An arginine stands out at this site on a polyprenyl synthetase family protein from an Anaerolineae bacterium. Long and positively charged, it sits at one end of a largely nonpolar helical surface, where it can meet both the side chains and the backbone of a partner. The partner here is a helical minibinder of 94 residues.

Target sequence: MNTAQSLEAVEQAMYQAIDSDVSVLRDASSHILQAGGKRIRPRLVLLACEAAGGKDLARVIPVAAAVELVHTASVVHDDINDHGVMRRGRPSVNSIWGRTFALLTGDFLFTCVYSLMAPYKDLNIILSDETTA

Starting binder: DDDDDDDDDELRAIKRRLRPYLKEFRRKAKRASPEEALELFFDARRYAKSVLPSPELGEIFAIIAFAAVIIDADDDRAEAYVEFFLRTVRRRRQ

The predicted pose of the binder on its target:
Amino acid sequence: MNTAQSLEAVEQAMYQAIDSDVSVLRDASSHILQAGGKRIRPRLVLLACEAAGGKDLARVIPVAAAVELVHTASVVHDDINDHGVMRRGRPSVNSIWGRTFALLTGDFLFTCVYSLMAPYKDLNIILSDETTA
Amino acid sequence: DDDDDDDDDELRAIKRRLRPYLKEFRRKAKRASPEEALELFFDARRYAKSVLPSPELGEIFAIIAFAAVIIDADDDRAEAYVEFFLRTVRRRRQ
Repeated sequence: MNTAQSLEAVEQAMYQAIDSDVSVLRDASSHILQAGGKRIRPRLVLLACEAAGGKDLARVIPVAAAVELVHTASVVHDDINDHGVMRRGRPSVNSIWGRTFALLTGDFLFTCVYSLMAPYKDLNIILSDETTA
Repeated sequence: DDDDDDDDDELRAIKRRLRPYLKEFRRKAKRASPEEALELFFDARRYAKSVLPSPELGEIFAIIAFAAVIIDADDDRAEAYVEFFLRTVRRRRQ
């Protein structure tokens, strides 16, 4: 799997993770992910693995997706705290859905991170007693 | 017979070694340059492979530990990391 294919797989993993029966959470999460971005952090995860001589990037796709969702949640929460009304040329989540749903969206994105990290169950047990992303 | 008590003791021993390492890793990574960050990643990969029961788990542990560096990095710092790591990948492909 090359870098371009891996970045596409990261996009798929993120959108699968935010796919909720609660439509407002799905729509708000989709809104911020659709604002685009360079996906710098997923790229960096993939590059670190490749720099170490890793050949199978597929195994780290969930980590790359999780990192972007943590970043996205932080952006949502920062916009609430800073009263930001615009993000990347689009209305912020808090300006569209209000502060309460923006907070829930940020928290929802963190729960999606735990879902993405589920395949690493043995490592999650080792890491679970610490505050980690 | 390898029951749950033996597995719990092994897991507890692994946790005792990895948790202080991860804490120190995060402290060092807080202000790491791109070169320092890559070096920390290689060190974490090597150490985790010596502690965890498989090389695959060690590699994934190191990537997860490095993810904390990436999460805390602002866009300028992350871009600097991308540029340096990309040069490293290109050099290794030669």

The arginine is target R41, and the starting binder meets it with a salt bridge from D75 and backbone hydrogen bonds from I70 and A73. Binder helices 2, 3 and 4 surround the target helix running from I40 to A52, while helices 1 and 3 reach a second patch around target L123 and I126.

Nothing here is measured in a lab: the structures and the effect assigned to each change are all computed predictions. Each variant is built on, and compared with, the best design so far, called the reference. Substitutions always refer to the binder.

## Variant 1: L22Y and L86E

Together, L22Y and L86E are expected to enhance affinity. In helix 1, L22 only grazes target L127 and E130, whereas the larger tyrosine rests against L127. In helix 4, E86 keeps the leucine's contact with target L47 and brings a negative charge near target R43. Elsewhere, binder E56 gains a salt bridge with target R59, and binder L11 leaves target I126. Either substitution could be responsible, and both enter the reference.

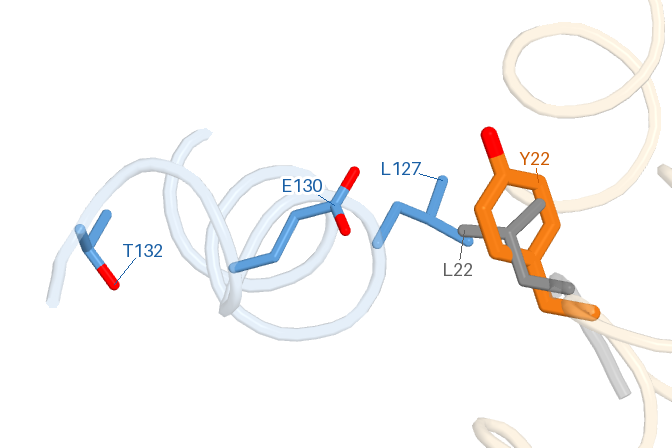
L22Y beside target L127, E130 and T132, with the old side chain in gray, the new one in orange and the target's residues in blue. These views use one predicted model apiece and draw its polar contacts as dashes; the description keeps to bonds found in a majority of the models.

## Variant 2: F61Q

F61Q is predicted to bind better. The helix 3 phenylalanine lies against target L127, and the glutamine lies against L123 instead. Helix 1 contacts shift too: binder K15 moves from target I126 to I125, and Y22 from L127 to I126. A slimmer, more flexible side chain may let the binder settle more comfortably on this patch, though the contacts do not establish that. Q61 is carried forward.

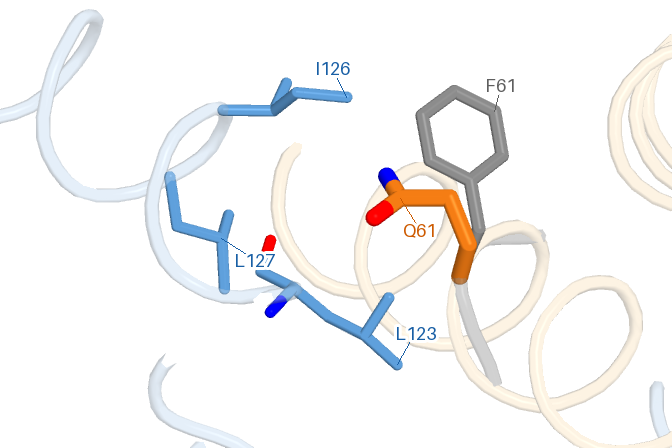
F61Q with target L123, I126 and L127.

## Variant 3: F41S and L57F

The combination of F41S and L57F is expected to reduce affinity sharply. Binder F41, in helix 2, covers target A48 and A52, small residues that leave room for a broad ring. Serine makes no lasting contact, and its binder neighbors F42 and R45 lose their hold on target A51 and A52. In helix 3, F57 gives up the leucine's faint contact with target L123. The loss of helix 2 packing is the likelier cause, although the pair is not separated. The reference stands.

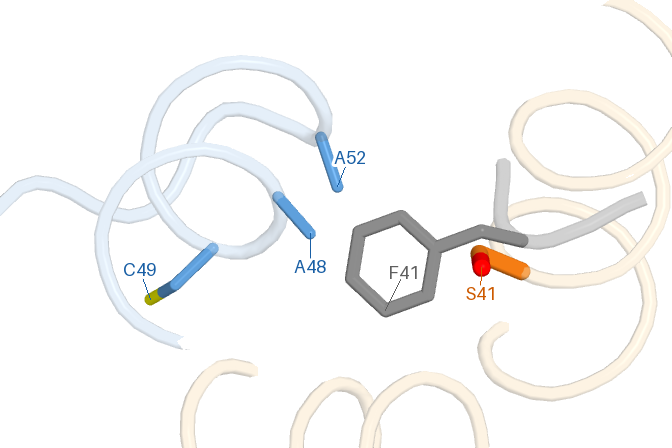
F41S with target A48, C49 and A52.

## Variant 4: E86A and V89I

E86A with V89I is predicted to be harmless, but no improvement. Both lie in helix 4. Alanine still touches target L47 but cannot form the salt bridge that E86 makes with target R43 in the reference. Isoleucine keeps the valine's contacts with target E50 and A51 and extends to L47. The added packing may offset the lost charge pair, or neither may matter much. Neither substitution is kept.

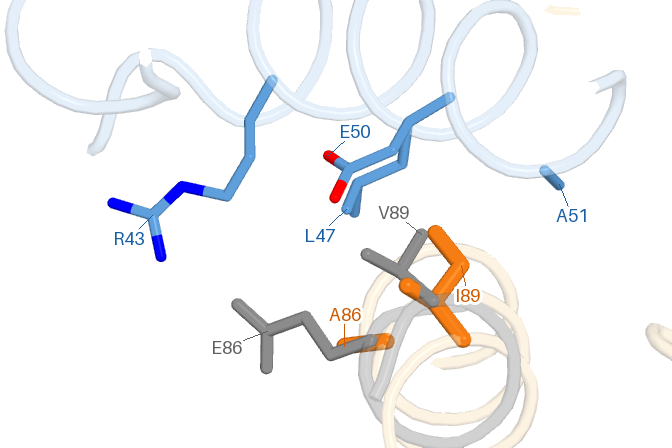
V89I and E86A with target R43, L47, E50 and A51.

## Variant 5: A67L

A67L comes out behind in the prediction. The helix 3 alanine only brushes target V63 and V67, and leucine presses against both. That looks like a good hydrophobic match, so the contacts alone do not explain the result. The space may be too tight to take a leucine without strain. A67 stays.

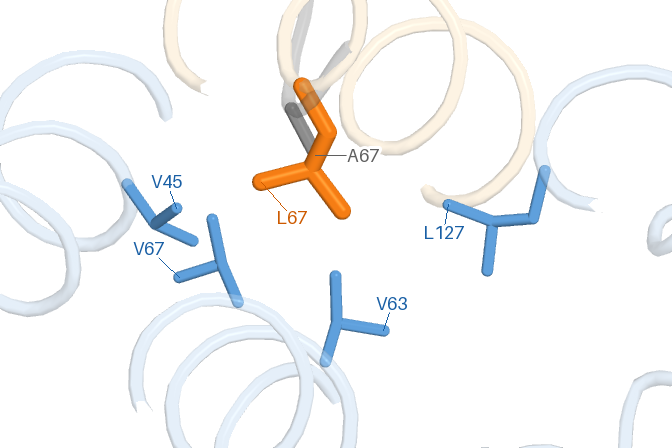
A67L with target V45, V63, V67 and L127.

## Variant 6: I64Y and D74Y

With I64Y and D74Y, the binder is predicted to bind far worse. In the reference, I64 of helix 3 nestles among target V63, M117, L123 and L127, while the loop residue D74 just reaches target R41. The variant cannot be placed reliably on the target, so there are no new contacts to read. A bulky tyrosine may overfill the pocket at 64, but losing an acid near R41 could also contribute. Both are discarded.

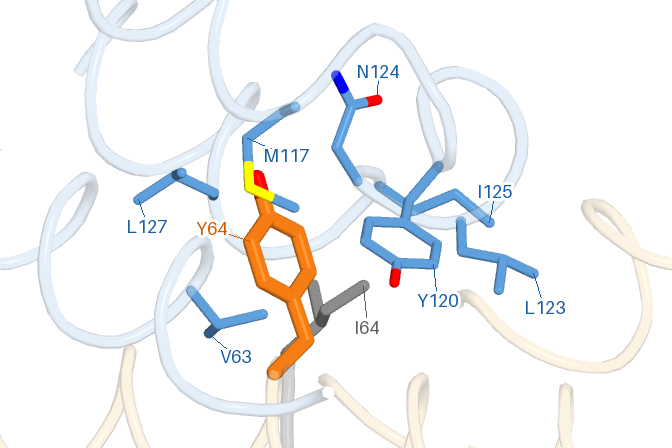
I64Y with target V63, M117, Y120, L123, N124, I125 and L127.

## Variant 7: I70W

I70W is expected to hurt. Near the end of helix 3, the isoleucine fits against target R41, L44 and V45. Tryptophan keeps R41 and L44 and makes a backbone hydrogen bond to R41, but it loses V45, and binder I71 comes away from target V67. New contacts elsewhere do not compensate. The wide, rigid ring probably fits this recess less well than a compact branched chain, and I70 is retained.

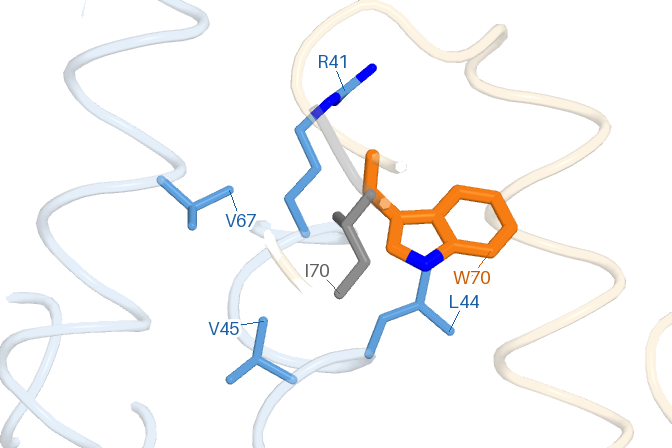
I70W with target R41, L44, V45 and V67.

## Variant 8: L18M and R93F

Pairing L18M with R93F is predicted to be helpful. In helix 1, a marginal contact with target I126 becomes an equally marginal one with I125. At the end of helix 4, phenylalanine gives up the arginine's salt bridge with target E50 and finds no stable partner. Binder I63 gains target A48, while binder L38 and R92 lose A51. These contacts offer no clear reason for the gain, though they suggest that the E50 salt bridge is dispensable. Both substitutions join the reference.

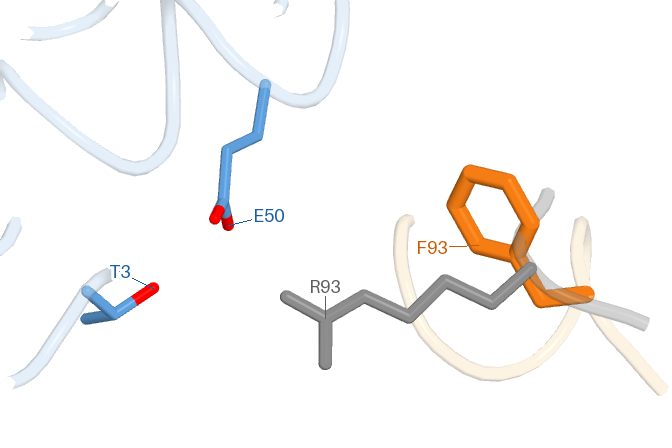
R93F with target T3 and E50.

## Variant 9: Y81L and F85T

Y81L and F85T leave predicted affinity about the same. On helix 4, leucine takes over the tyrosine's contact with target L44. F85 spans target L44, L47 and A48, but threonine reaches only L47, and binder E86 loses its salt bridge with target R43. Despite the smaller footprint, neither ring seems essential in this combination. The reference is unchanged.

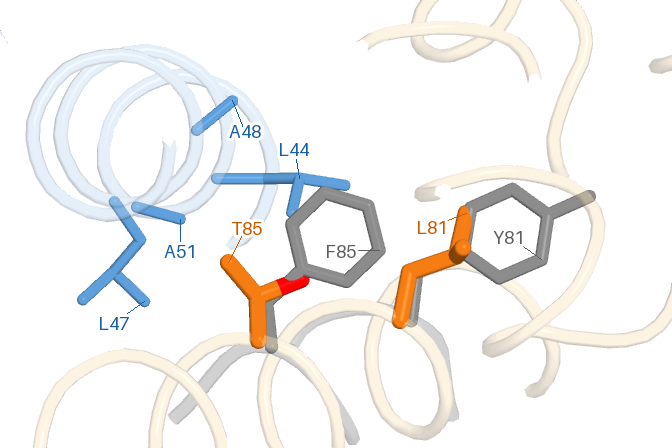
F85T and Y81L with target L44, L47, A48 and A51.

## Variant 10: F41V and F85M

The variant carrying F41V and F85M comes out far behind in the prediction. Valine loses target A48 and scarcely reaches A52, and binder F42 and R45 again lose A51 and A52. Methionine at 85 keeps target L47 and A48 but not L44. Since variant 9 tolerates a smaller residue at 85, and variant 3 shows the same retreat of helix 2, suspicion falls on position 41. Nonpolar character apparently is not enough there without reach. Neither change is adopted.

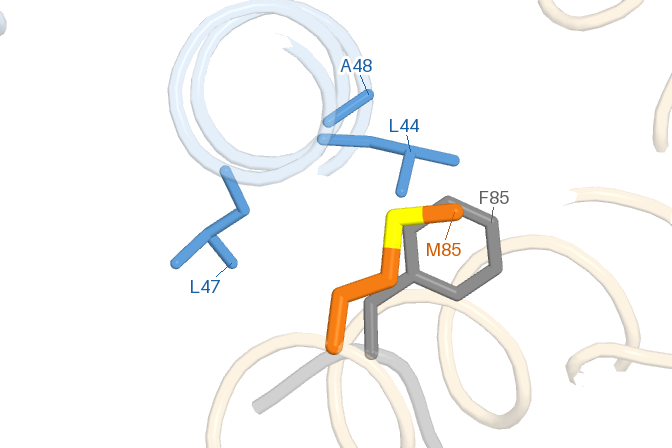
F85M with target L44, L47 and A48.

## Variant 11: L57F, I64V and I71R

Three helix 3 substitutions, L57F, I64V and I71R, are together expected to reduce affinity. F57 touches target L123 as the leucine does. The shorter V64 keeps target M117 and picks up I125, but loses Y120 and L123. R71 keeps target V70 and loses V67, putting a charge beside a nonpolar surface. Thinner packing at 64 or 71 is a plausible cause, but the blame cannot be divided. All three are dropped.

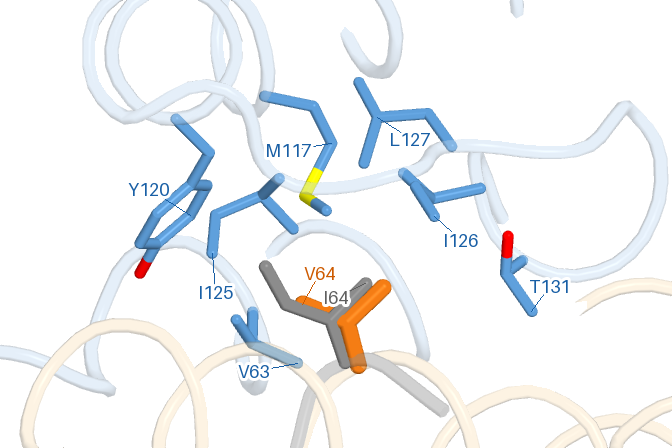
I64V with target V63, M117, Y120, I125, I126, L127 and T131.

## Variant 12: F66L

F66L is predicted to be harmful. The helix 3 phenylalanine sits against target A48, which leucine hardly reaches. Along the same helix, I60, I63 and I70 lose contact with target R59, A48 and V45, respectively. The ring probably both fills the space over the alanine and helps seat the helix. F66 remains.

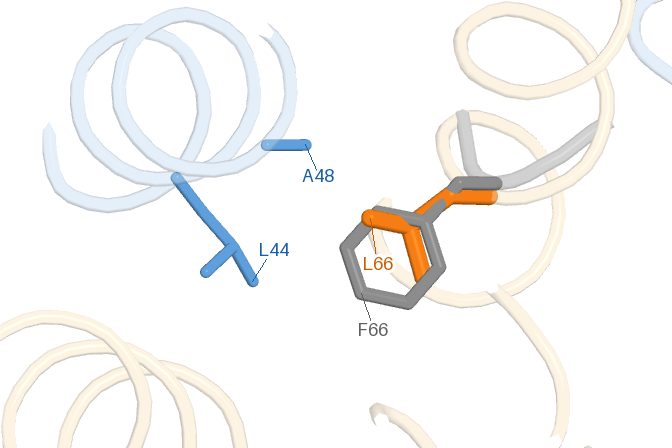
F66L with target L44 and A48.

## Variant 13: R19Q and A73V

R19Q combined with A73V makes little difference to predicted affinity. In helix 1, neither the reference's arginine nor the glutamine holds a consistent contact in this comparison. In the loop after helix 3, valine preserves the alanine's hydrogen bond to target R41, which comes from the backbone and needs no particular side chain. A few contacts shift elsewhere, and the reference stays as it is.

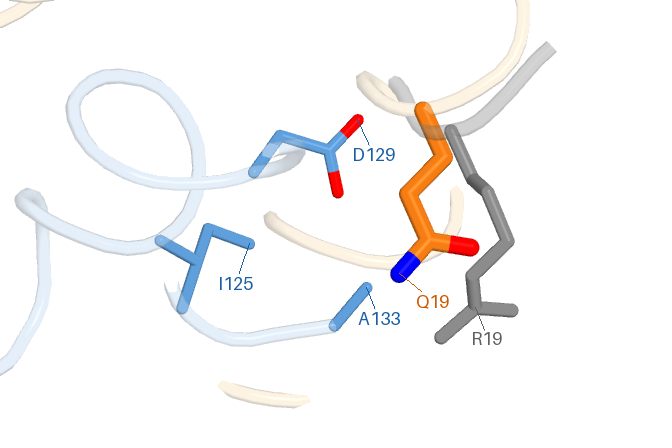
R19Q with target I125, D129 and A133.

## Variant 14: A73G

A73G is expected to hurt badly. The loop's backbone hydrogen bond to target R41 survives, yet binder I60, I63 and I70 lose contact with target R59, V63 and V45, respectively. Alanine and valine both restrict the backbone more than glycine does, so a looser loop may unsettle the adjoining helix 3. The alanine is kept.

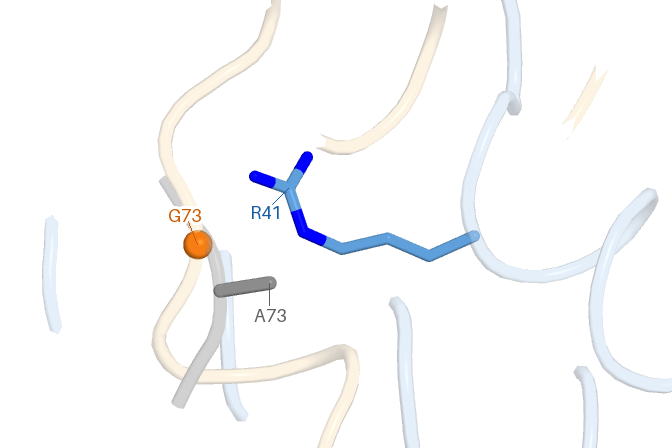
A73G with target R41.

## Variant 15: R26K, A78L and T88Y

The trio of R26K, A78L and T88Y is predicted to bind better. In helix 1, K26 comes just within reach of target E130, where the arginine has no regular partner. In helix 4, L78 keeps the alanine's contact with target I40 and extends to R41, whose long carbon chain can serve as a packing surface. Y88 reaches target A51, which the threonine does not, and binder F93 gains target G53. Wider coverage along helix 4 may explain the gain, though no substitution is isolated. All three are carried forward.

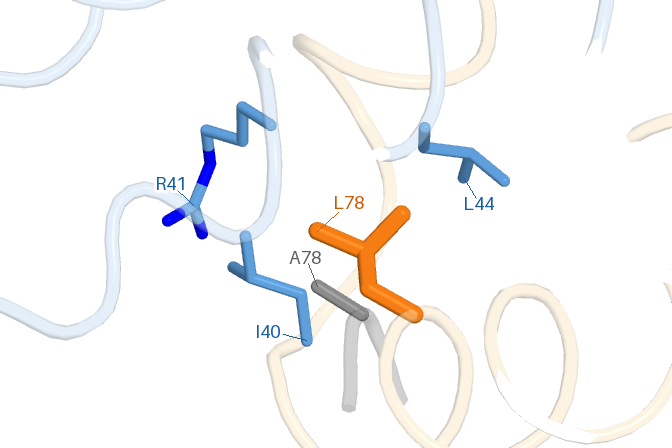
A78L with target I40, R41 and L44.

## Variant 16: V82A

V82A comes out level with the reference in the prediction. The helix 4 valine touches target I40, R43, L44 and L47, while alanine keeps only L44. In helix 3, I64 and A67 gain target V63 and V67, and I70 trades its V45 contact for a backbone hydrogen bond to R41. These adjustments may compensate, or the valine may contribute less than its contacts suggest. V82 stays.

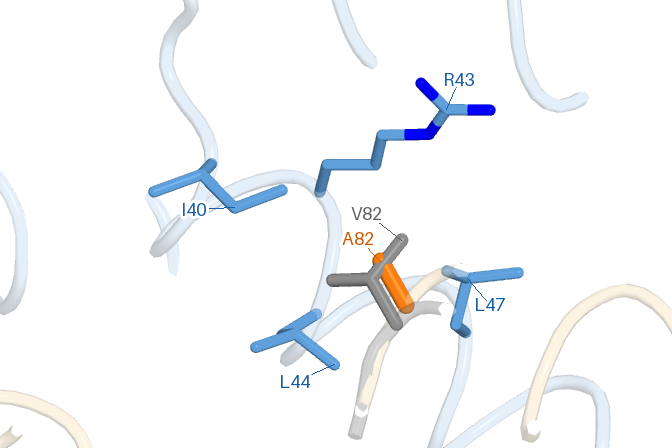
V82A with target I40, R43, L44 and L47.

## The resulting design

The best design overall is variant 15, which carries L18M, L22Y, R26K, F61Q, A78L, L86E, T88Y and R93F. It is predicted to bind far better than the starting binder, with a confidently modelled interface.

Final binder: DDDDDDDDDELRAIKRRMRPYYKEFKRKAKRASPEEALELFFDARRYAKSVLPSPELGEIQAIIAFAAVIIDADDDRLEAYVEFFERYVRRRFQ

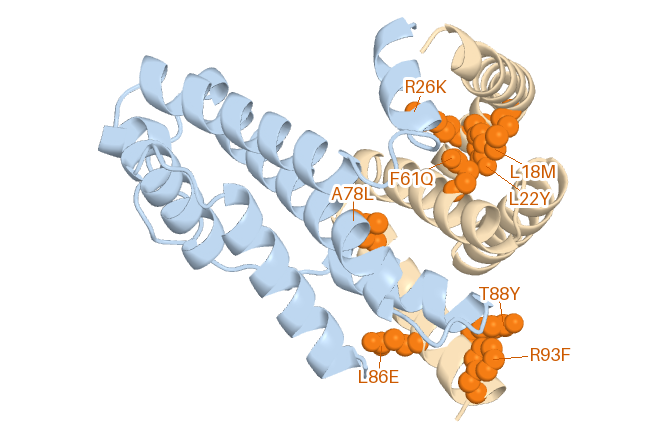
The whole final complex, with the target in pale blue, the binder in pale orange and the side chains that differ from the start as orange spheres.

## What this target wants

The predictions favor large aromatic side chains over the target's alanines: binder F66 against A48 and, on evidence from paired substitutions, binder F41 against A48 and A52. Along the rest of helix 3 they favor a close fit, with alanine at 67, isoleucine at 70 and probably isoleucine at 64 and 71. Glutamine is preferred to phenylalanine at 61.

Around target R41, the final model has a salt bridge from binder D75 and packing from I70 and L78, and the predictions favor alanine or valine over glycine at 73. Helix 4 appears more forgiving, accepting smaller residues at 81, 82 and 85. The salt bridges to target R43 and E50 look optional. Predicted gains accompany larger side chains at the margins, such as Y22, L78 and Y88, although each arrives with other changes.

The changes to avoid, by these predictions, are shrinking the rings at 41 and 66, adding bulk at 67 or 70 and perhaps 64, and putting glycine in the loop beside target R41.